# Reading the interface of a minibinder and a DUF5648 protein

The target is a DUF5648 domain-containing protein from Coprinopsis marcescibilis: MSQTKFTTQHANPGESVPLYRFFDSQREDHIYSTQNTLGTGSSIPQGIACYVFTTHAPNTIPLYLIYRSSPSKGDHFYTTDLSEKEGLLANNSDQCEDRGIVAFVFKDETSGGVPLHRLWNAELNDHMYTVSESEKEALMTREFVYEGVIGYVYPGTVF

The starting minibinder has 73 residues: MSAKELSKEIREERRSGEDLKVIAEKLKKFLEKNGMEILYSSVSEKNNRLTFMFEKDGKIKVVIFHLPKRKKQ

Co-folded model of the target and the binder:
């Protein structure tokens, strides 16, 4: 079949990759990675959370990972907000480790992405990220606090 | 045919050995019949994946289908 109306001004959605979700039951910690491997030795795969880019693409911004350690728990914290990242590192240097850029996500809705929602449960010391409005709502009934949209990503789909 | 019914049908067709290109054409026709203008499509046999970018209601949308593995020859 011939070329579509796609242009070089848009990210190529065929170049997007899965962002996999894992759960570490020992640390009660959700881990997101473009690598389809266990995040820790006890991590349980939970499938594809969304689709992202491993290198910069049009209309994308970095998704940073900060690991917040503790003696019995950890939290994988993801942000696109550079000032949020820098503030955490500056104020918590003995607890927070900069794990770098793990993906590139869209900065707004104009490239075909849907919102990636971030939620926080302080008791569990655990962040969760989802494109699913129903999962977001379910988590809010289980004491997760909604922290907003951190970027736009391609959804995993069942059409 | 509804989108839910189509999704079930194409997954069963894939499990039964259907070629991803054939499934992609069926999905493309469904999207076009429902008023979506296809801007980009791709088939990845390696990843059992179909990707469509289309315009709907003046907005760009992307859907990615991860299909089951087909039966080995």

All structures and binding outcomes here are inferred by computation, not observed in experiments.

At one side of the site, binder Tyr40, Thr51, Met53 and Val62 gather around target Pro13, while binder Arg49 hydrogen-bonds to target Pro13 and Ser16. In the middle, the binder's third strand lies against target Tyr51 and Tyr154. At the other side, binder Ala3, Ser7 and Phe65 meet the target's terminal Phe159.

Mutations always refer to the binder. Each design is built on, and compared with, the best so far, called the parent sequence.

## Target Pro13 and Phe159

Problem: Would A3F with V62I hurt how this binder sticks to the target?

Solution: Yes, it is predicted to hurt badly. Binder position 3 loses its hold on target Phe159, while Ile62 keeps target Pro13 and Tyr154 and adds Gly112. Either larger side chain may fit awkwardly, but the contacts do not explain so large a drop.

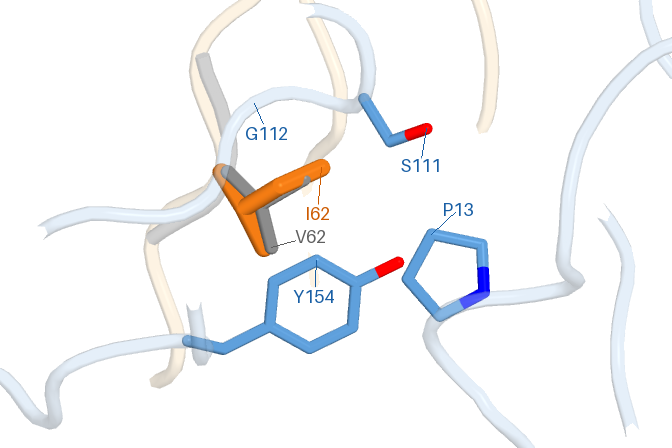
V62I beside target Pro13, Gly112 and Tyr154, with the old side chain gray, the new one orange and the target blue. Here and below, any dashes link polar atoms that lie close in one sampled model; the text goes by what most predictions agree on, which may be fewer bonds.

Problem: Does the L39M, V62D design outperform the parent sequence at binding?

Solution: No, it is predicted to underperform severely. Binder Leu39 only grazes target Phe6, whereas Val62 rests against target Pro13 and Tyr154. The mutant cannot be placed reliably, perhaps because burying a charged aspartate against those rings is costly.

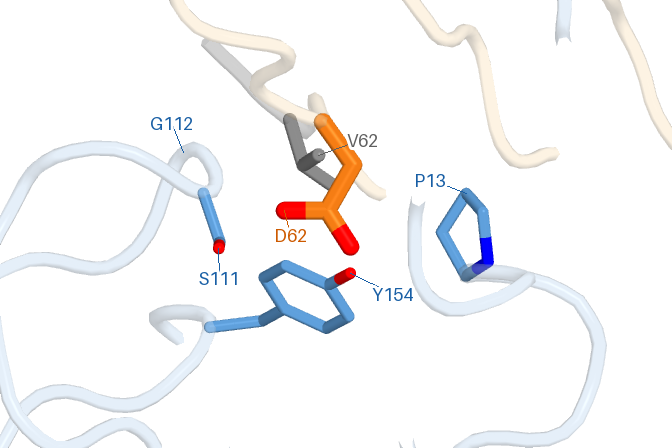
V62D, laid onto the parent's pose, near target Pro13 and Tyr154.

Problem: Evaluate S7R, R49I, M53D and F65Q together: better binder, worse binder, or equivalent?

Solution: A far worse predicted binder, with no dependable binding arrangement. Isoleucine cannot reproduce binder Arg49's side-chain hydrogen bonds, and polar groups replace the greasy ones that meet target Pro13 and Phe159. Any of these, or losing binder Ser7's hydrogen bond, could contribute.

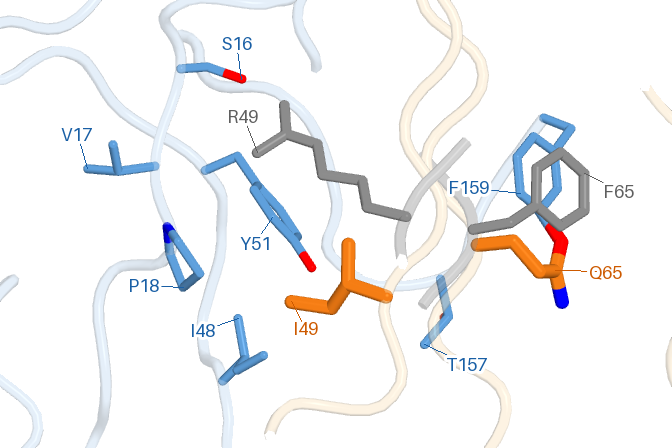
R49I and F65Q with target Ser16, Tyr51, Thr157 and Phe159.

Problem: Imagine a design that differs from the parent sequence only by S7Q and F30L. How would its affinity compare?

Solution: Predicted affinity is roughly unchanged. Binder Gln7 still touches target Phe159 but lacks serine's hydrogen bond to its backbone, and binder position 30 loses a faint contact with the same residue. Neither interaction seems essential.

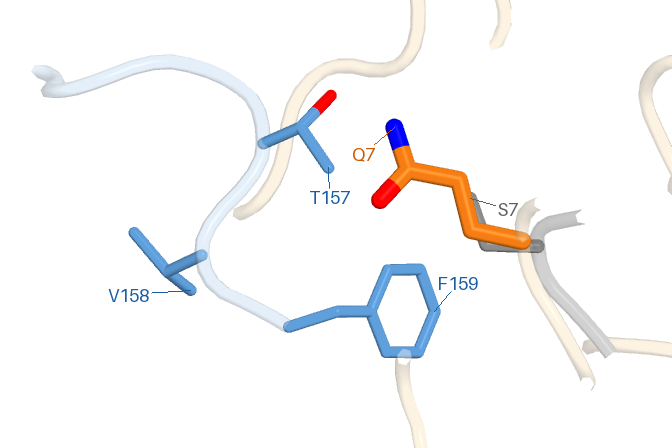
S7Q beside target Thr157, Val158 and Phe159.

Problem: In terms of binding, is L31I with V62S an improvement or a regression?

Solution: A large predicted regression, with no convincing docked structure. Binder Leu31 has no lasting target contact, though it could matter to the fold. Small, polar serine probably covers target Pro13 and Tyr154 less well than valine. The starting design remains the parent sequence.

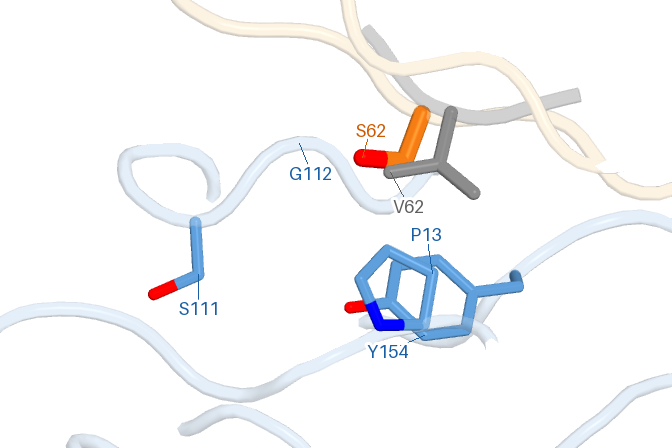
V62S near target Pro13 and Tyr154.

## The target's C-terminal strand

Problem: Would A3E, H66Q, L67Y and P68K together hurt binding?

Solution: No, they should actually help, by prediction, and this design becomes the parent sequence. Binder Gln66 retains histidine's hydrogen bond to target Tyr51 and pairs its backbone with target Thr157 and Phe159, as neighboring strands do in a sheet. Binder Lys68 meets target Val158 and bonds backbone to backbone with Phe159.

Binder Glu3 lets go of target Phe159, but binder Tyr67, Ile10 and Arg11 now close around it. Better strand pairing is a plausible cause, though no single mutation can take the credit.

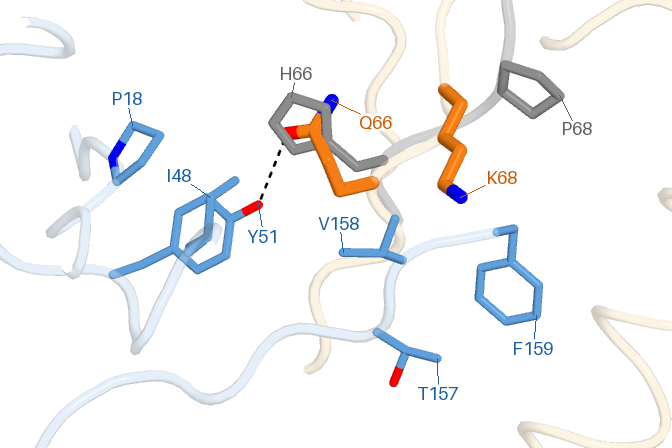
H66Q and P68K with target Tyr51, Thr157, Val158 and Phe159.

Problem: Does the S7L, R15E design outperform this new parent sequence?

Solution: Yes, it is predicted to bind better, and both mutations carry forward. Binder Ser7 by now only brushes the target, whereas Leu7 settles against target Phe159, as does binder Lys68. Leucine suits an aromatic neighbor, but R15E might help indirectly, despite making no steady contact.

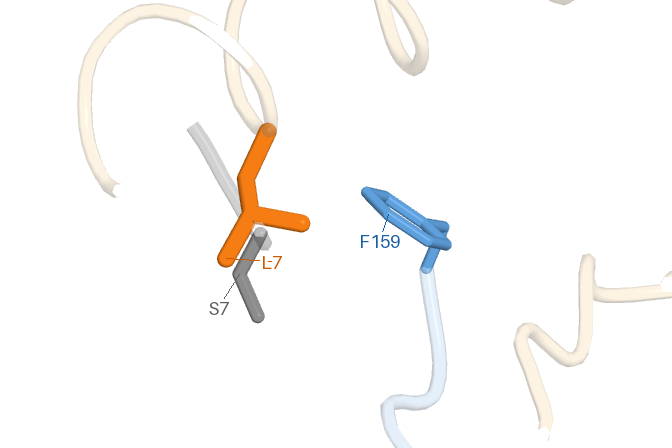
S7L beside target Phe159, with the old binder laid onto the new pose.

## Around target Ser16, Tyr51 and Gly112

Problem: Evaluate R49K, V62R, F65Y and Q66F together: better, worse, or equivalent?

Solution: Much worse in predicted binding, and the placement becomes uncertain. A long, charged arginine replaces the valine against target Pro13 and Tyr154, while binder Lys49 offers fewer hydrogen-bonding options than arginine. Those are plausible liabilities, but they cannot be separated from the aromatic mutations.

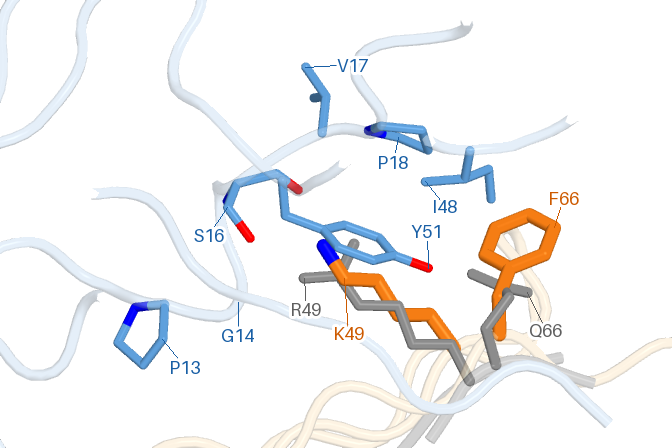
Q66F and R49K, laid onto the parent's pose, near target Pro13, Ser16 and Tyr51.

Problem: Suppose only R49A and I60T change. How would affinity compare with the parent sequence?

Solution: Predicted affinity is far lower. Binder Ala49 loses arginine's hydrogen bonds to target Pro13 and Ser16 and its contact with Tyr51. Binder Thr60 merely skims the target, where isoleucine leans on target Ser111. The missing arginine network is the likelier cause.

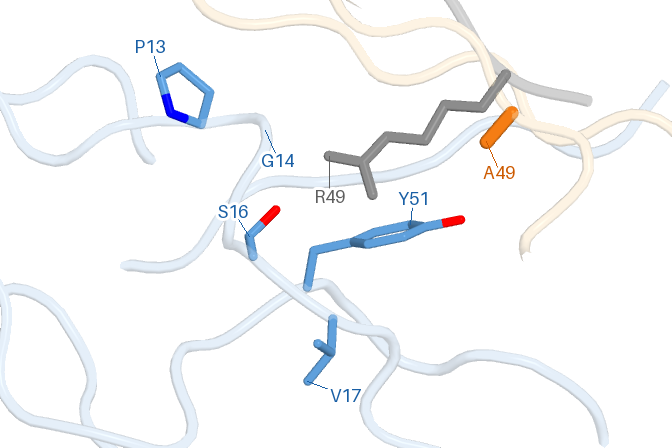
R49A with target Pro13, Ser16 and Tyr51.

Problem: Is Y40F with I64T an improvement or a regression in binding?

Solution: A steep predicted regression. Without its hydroxyl, binder residue 40 loses the hydrogen bond to target Asn12, and it also leaves target Phe6. Binder Thr64 keeps its backbone bond to target Thr157 but loses Tyr154, and binder Arg49's hydrogen bonds shift. Polar and nonpolar losses may both count.

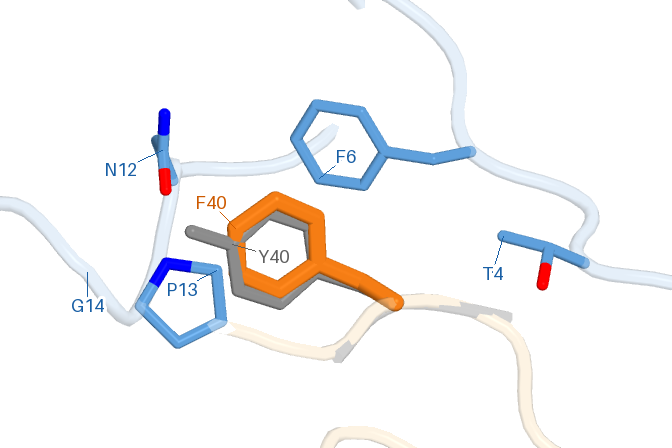
Y40F among target Phe6, Asn12, Pro13 and Gly14.

Problem: Would R11K with I60F loosen the binder's grip?

Solution: No, the prediction is for no real effect, so the parent sequence stays. Binder Lys11 lies against target Phe159 as arginine does, and position 60 trades target Ser111 for His10. Both positions appear to allow some variation.

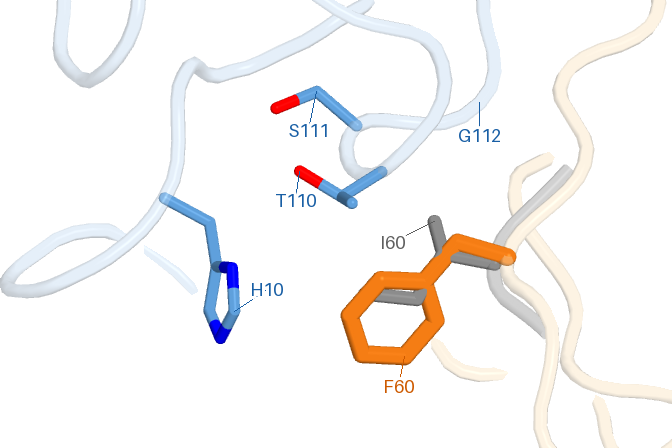
I60F near target His10, Ser111 and Gly112.

Problem: Does a design with I10V, R11Y, R49K and I64L outperform the parent sequence?

Solution: No, it is predicted to underperform. Binder Val10 and Tyr11 still reach target Phe159, though binder Leu7 no longer does, and Leu64 keeps its partners while adding target Gly156. Binder Lys49 bonds to the backbone of target Gly14 and Ser16 but gives up Pro13 and Tyr51, suggesting that positive charge alone does not replace arginine.

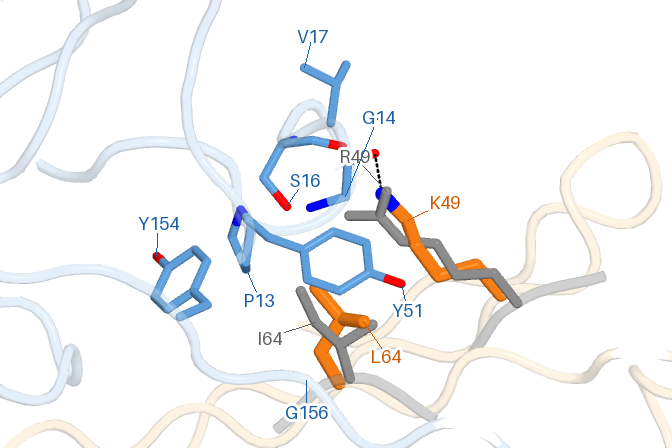
I64L and R49K with target Gly14, Ser16, Tyr51, Tyr154 and Gly156.

## Along the binder's third strand

Problem: Evaluate M53S, V62Y, F65V and Y67I together: better binder, worse binder, or equivalent?

Solution: A much worse predicted binder, without a trustworthy fit. Beside target Pro13, binder residue 53 shrinks while 62 grows bulky, and the binder's rings against target Phe159 become smaller branched groups. A mixture of gaps and crowding may be responsible.

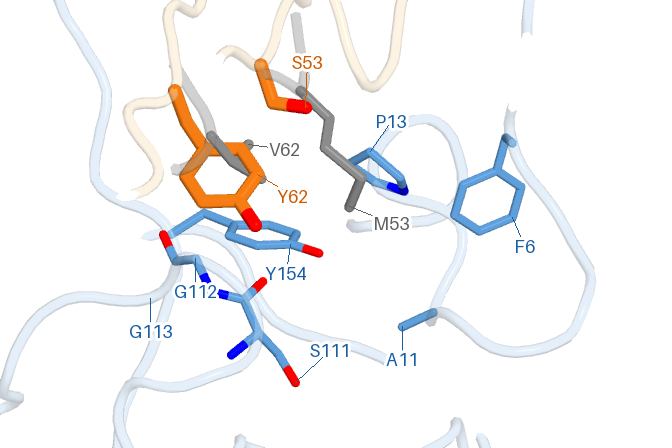
V62Y and M53S with target Phe6, Pro13 and Tyr154.

Problem: Imagine the parent sequence with only Q66V and Y67G. How would its affinity compare?

Solution: Computed affinity is comparable, and neither mutation is kept. Binder Val66 loses target Tyr51 and Val158, Gly67 scarcely reaches target Phe159, and binder Leu7 and Lys68 stop packing there as Arg14 moves in. Yet Val66 preserves the backbone bonds to target Thr157 and Phe159, so strand pairing may matter more than these side chains.

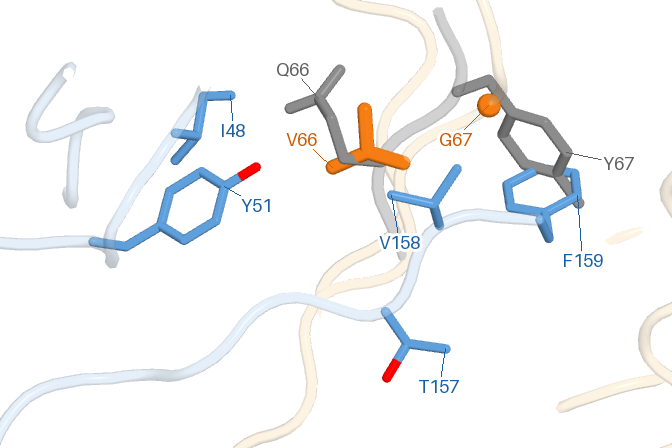
Q66V and Y67G with target Tyr51, Thr157, Val158 and Phe159.

Problem: For binding, is V63M with F65Y an improvement or a regression?

Solution: A predicted improvement, which becomes the parent sequence. Binder Tyr65 keeps target Phe159 and adds Thr157, which binder Met63, unlike valine, lightly touches. Meanwhile, binder Tyr40 loses target Phe6, and binder Lys68 loses its backbone bond. Fuller coverage of target Thr157 may outweigh those losses, though neither mutation is tested alone.

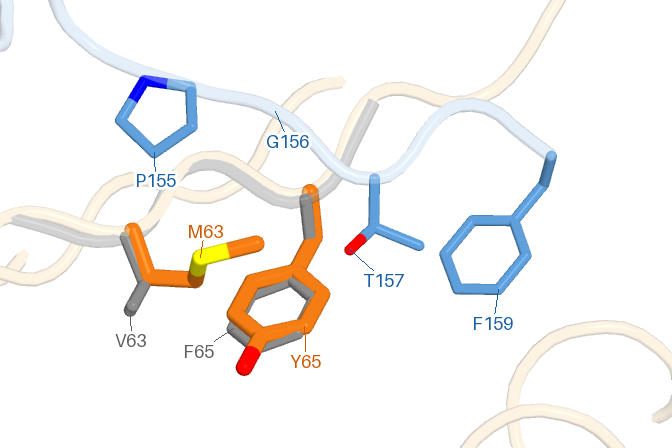
F65Y and V63M beside target Thr157 and Phe159.

Problem: Would M53N, M63H, Y65T and Y67I hurt how this binder sticks?

Solution: Yes, they are predicted to hurt greatly, leaving no reliable model of the complex. The binder's methionines near target Pro13 and Thr157 turn polar, and its tyrosines against target Phe159 lose their rings. Reduced nonpolar coverage at both sides is a reasonable explanation.

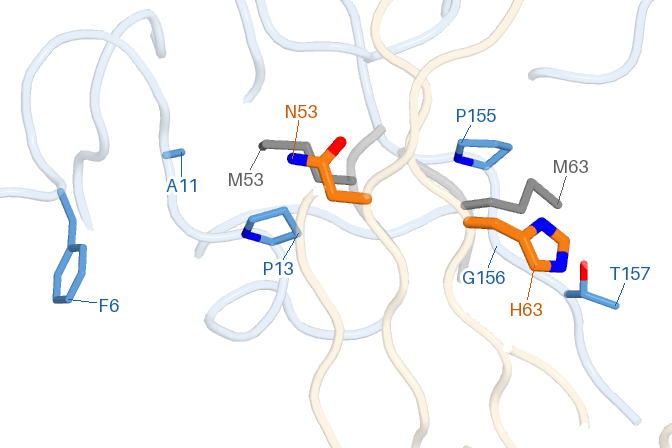
M53N and M63H with target Phe6, Pro13 and Thr157.

## The whole interface

The best design carries A3E, S7L, R15E, V63M, F65Y, H66Q, L67Y and P68K. It has a confidently modelled interface and is predicted to bind far better than the start.

Its sequence is: MSEKELLKEIREERESGEDLKVIAEKLKKFLEKNGMEILYSSVSEKNNRLTFMFEKDGKIKVMIYQYKKRKKQ

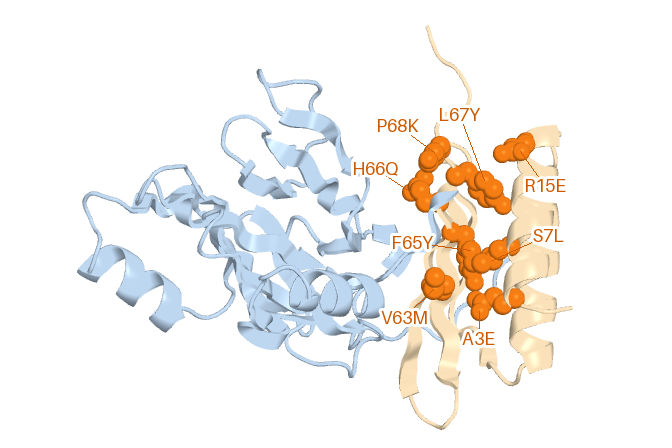
The final complex, with the target pale blue, the binder pale orange and side chains that differ from the start as orange spheres.

What does this target want? Around target Pro13, Tyr51 and Tyr154, the predictions favor a nonpolar binder surface of Met53, compact Val62 and Ile64, flanked by hydrogen bonds from Tyr40 and Arg49. Along the target's terminal strand, they favor backbone pairing through binder positions 64 and 66. They also favor enclosing target Phe159 with binder Leu7, Ile10 and an aromatic residue at 65, here tyrosine alongside Met63. Binder side chains at 11, 60, 66 and 67 appear more negotiable.

The predictions argue against replacing binder Arg49, removing Tyr40's hydroxyl, making 53 or 64 polar, or putting anything larger, polar or charged at 62. Each warning is an inference from designs carrying several mutations at once.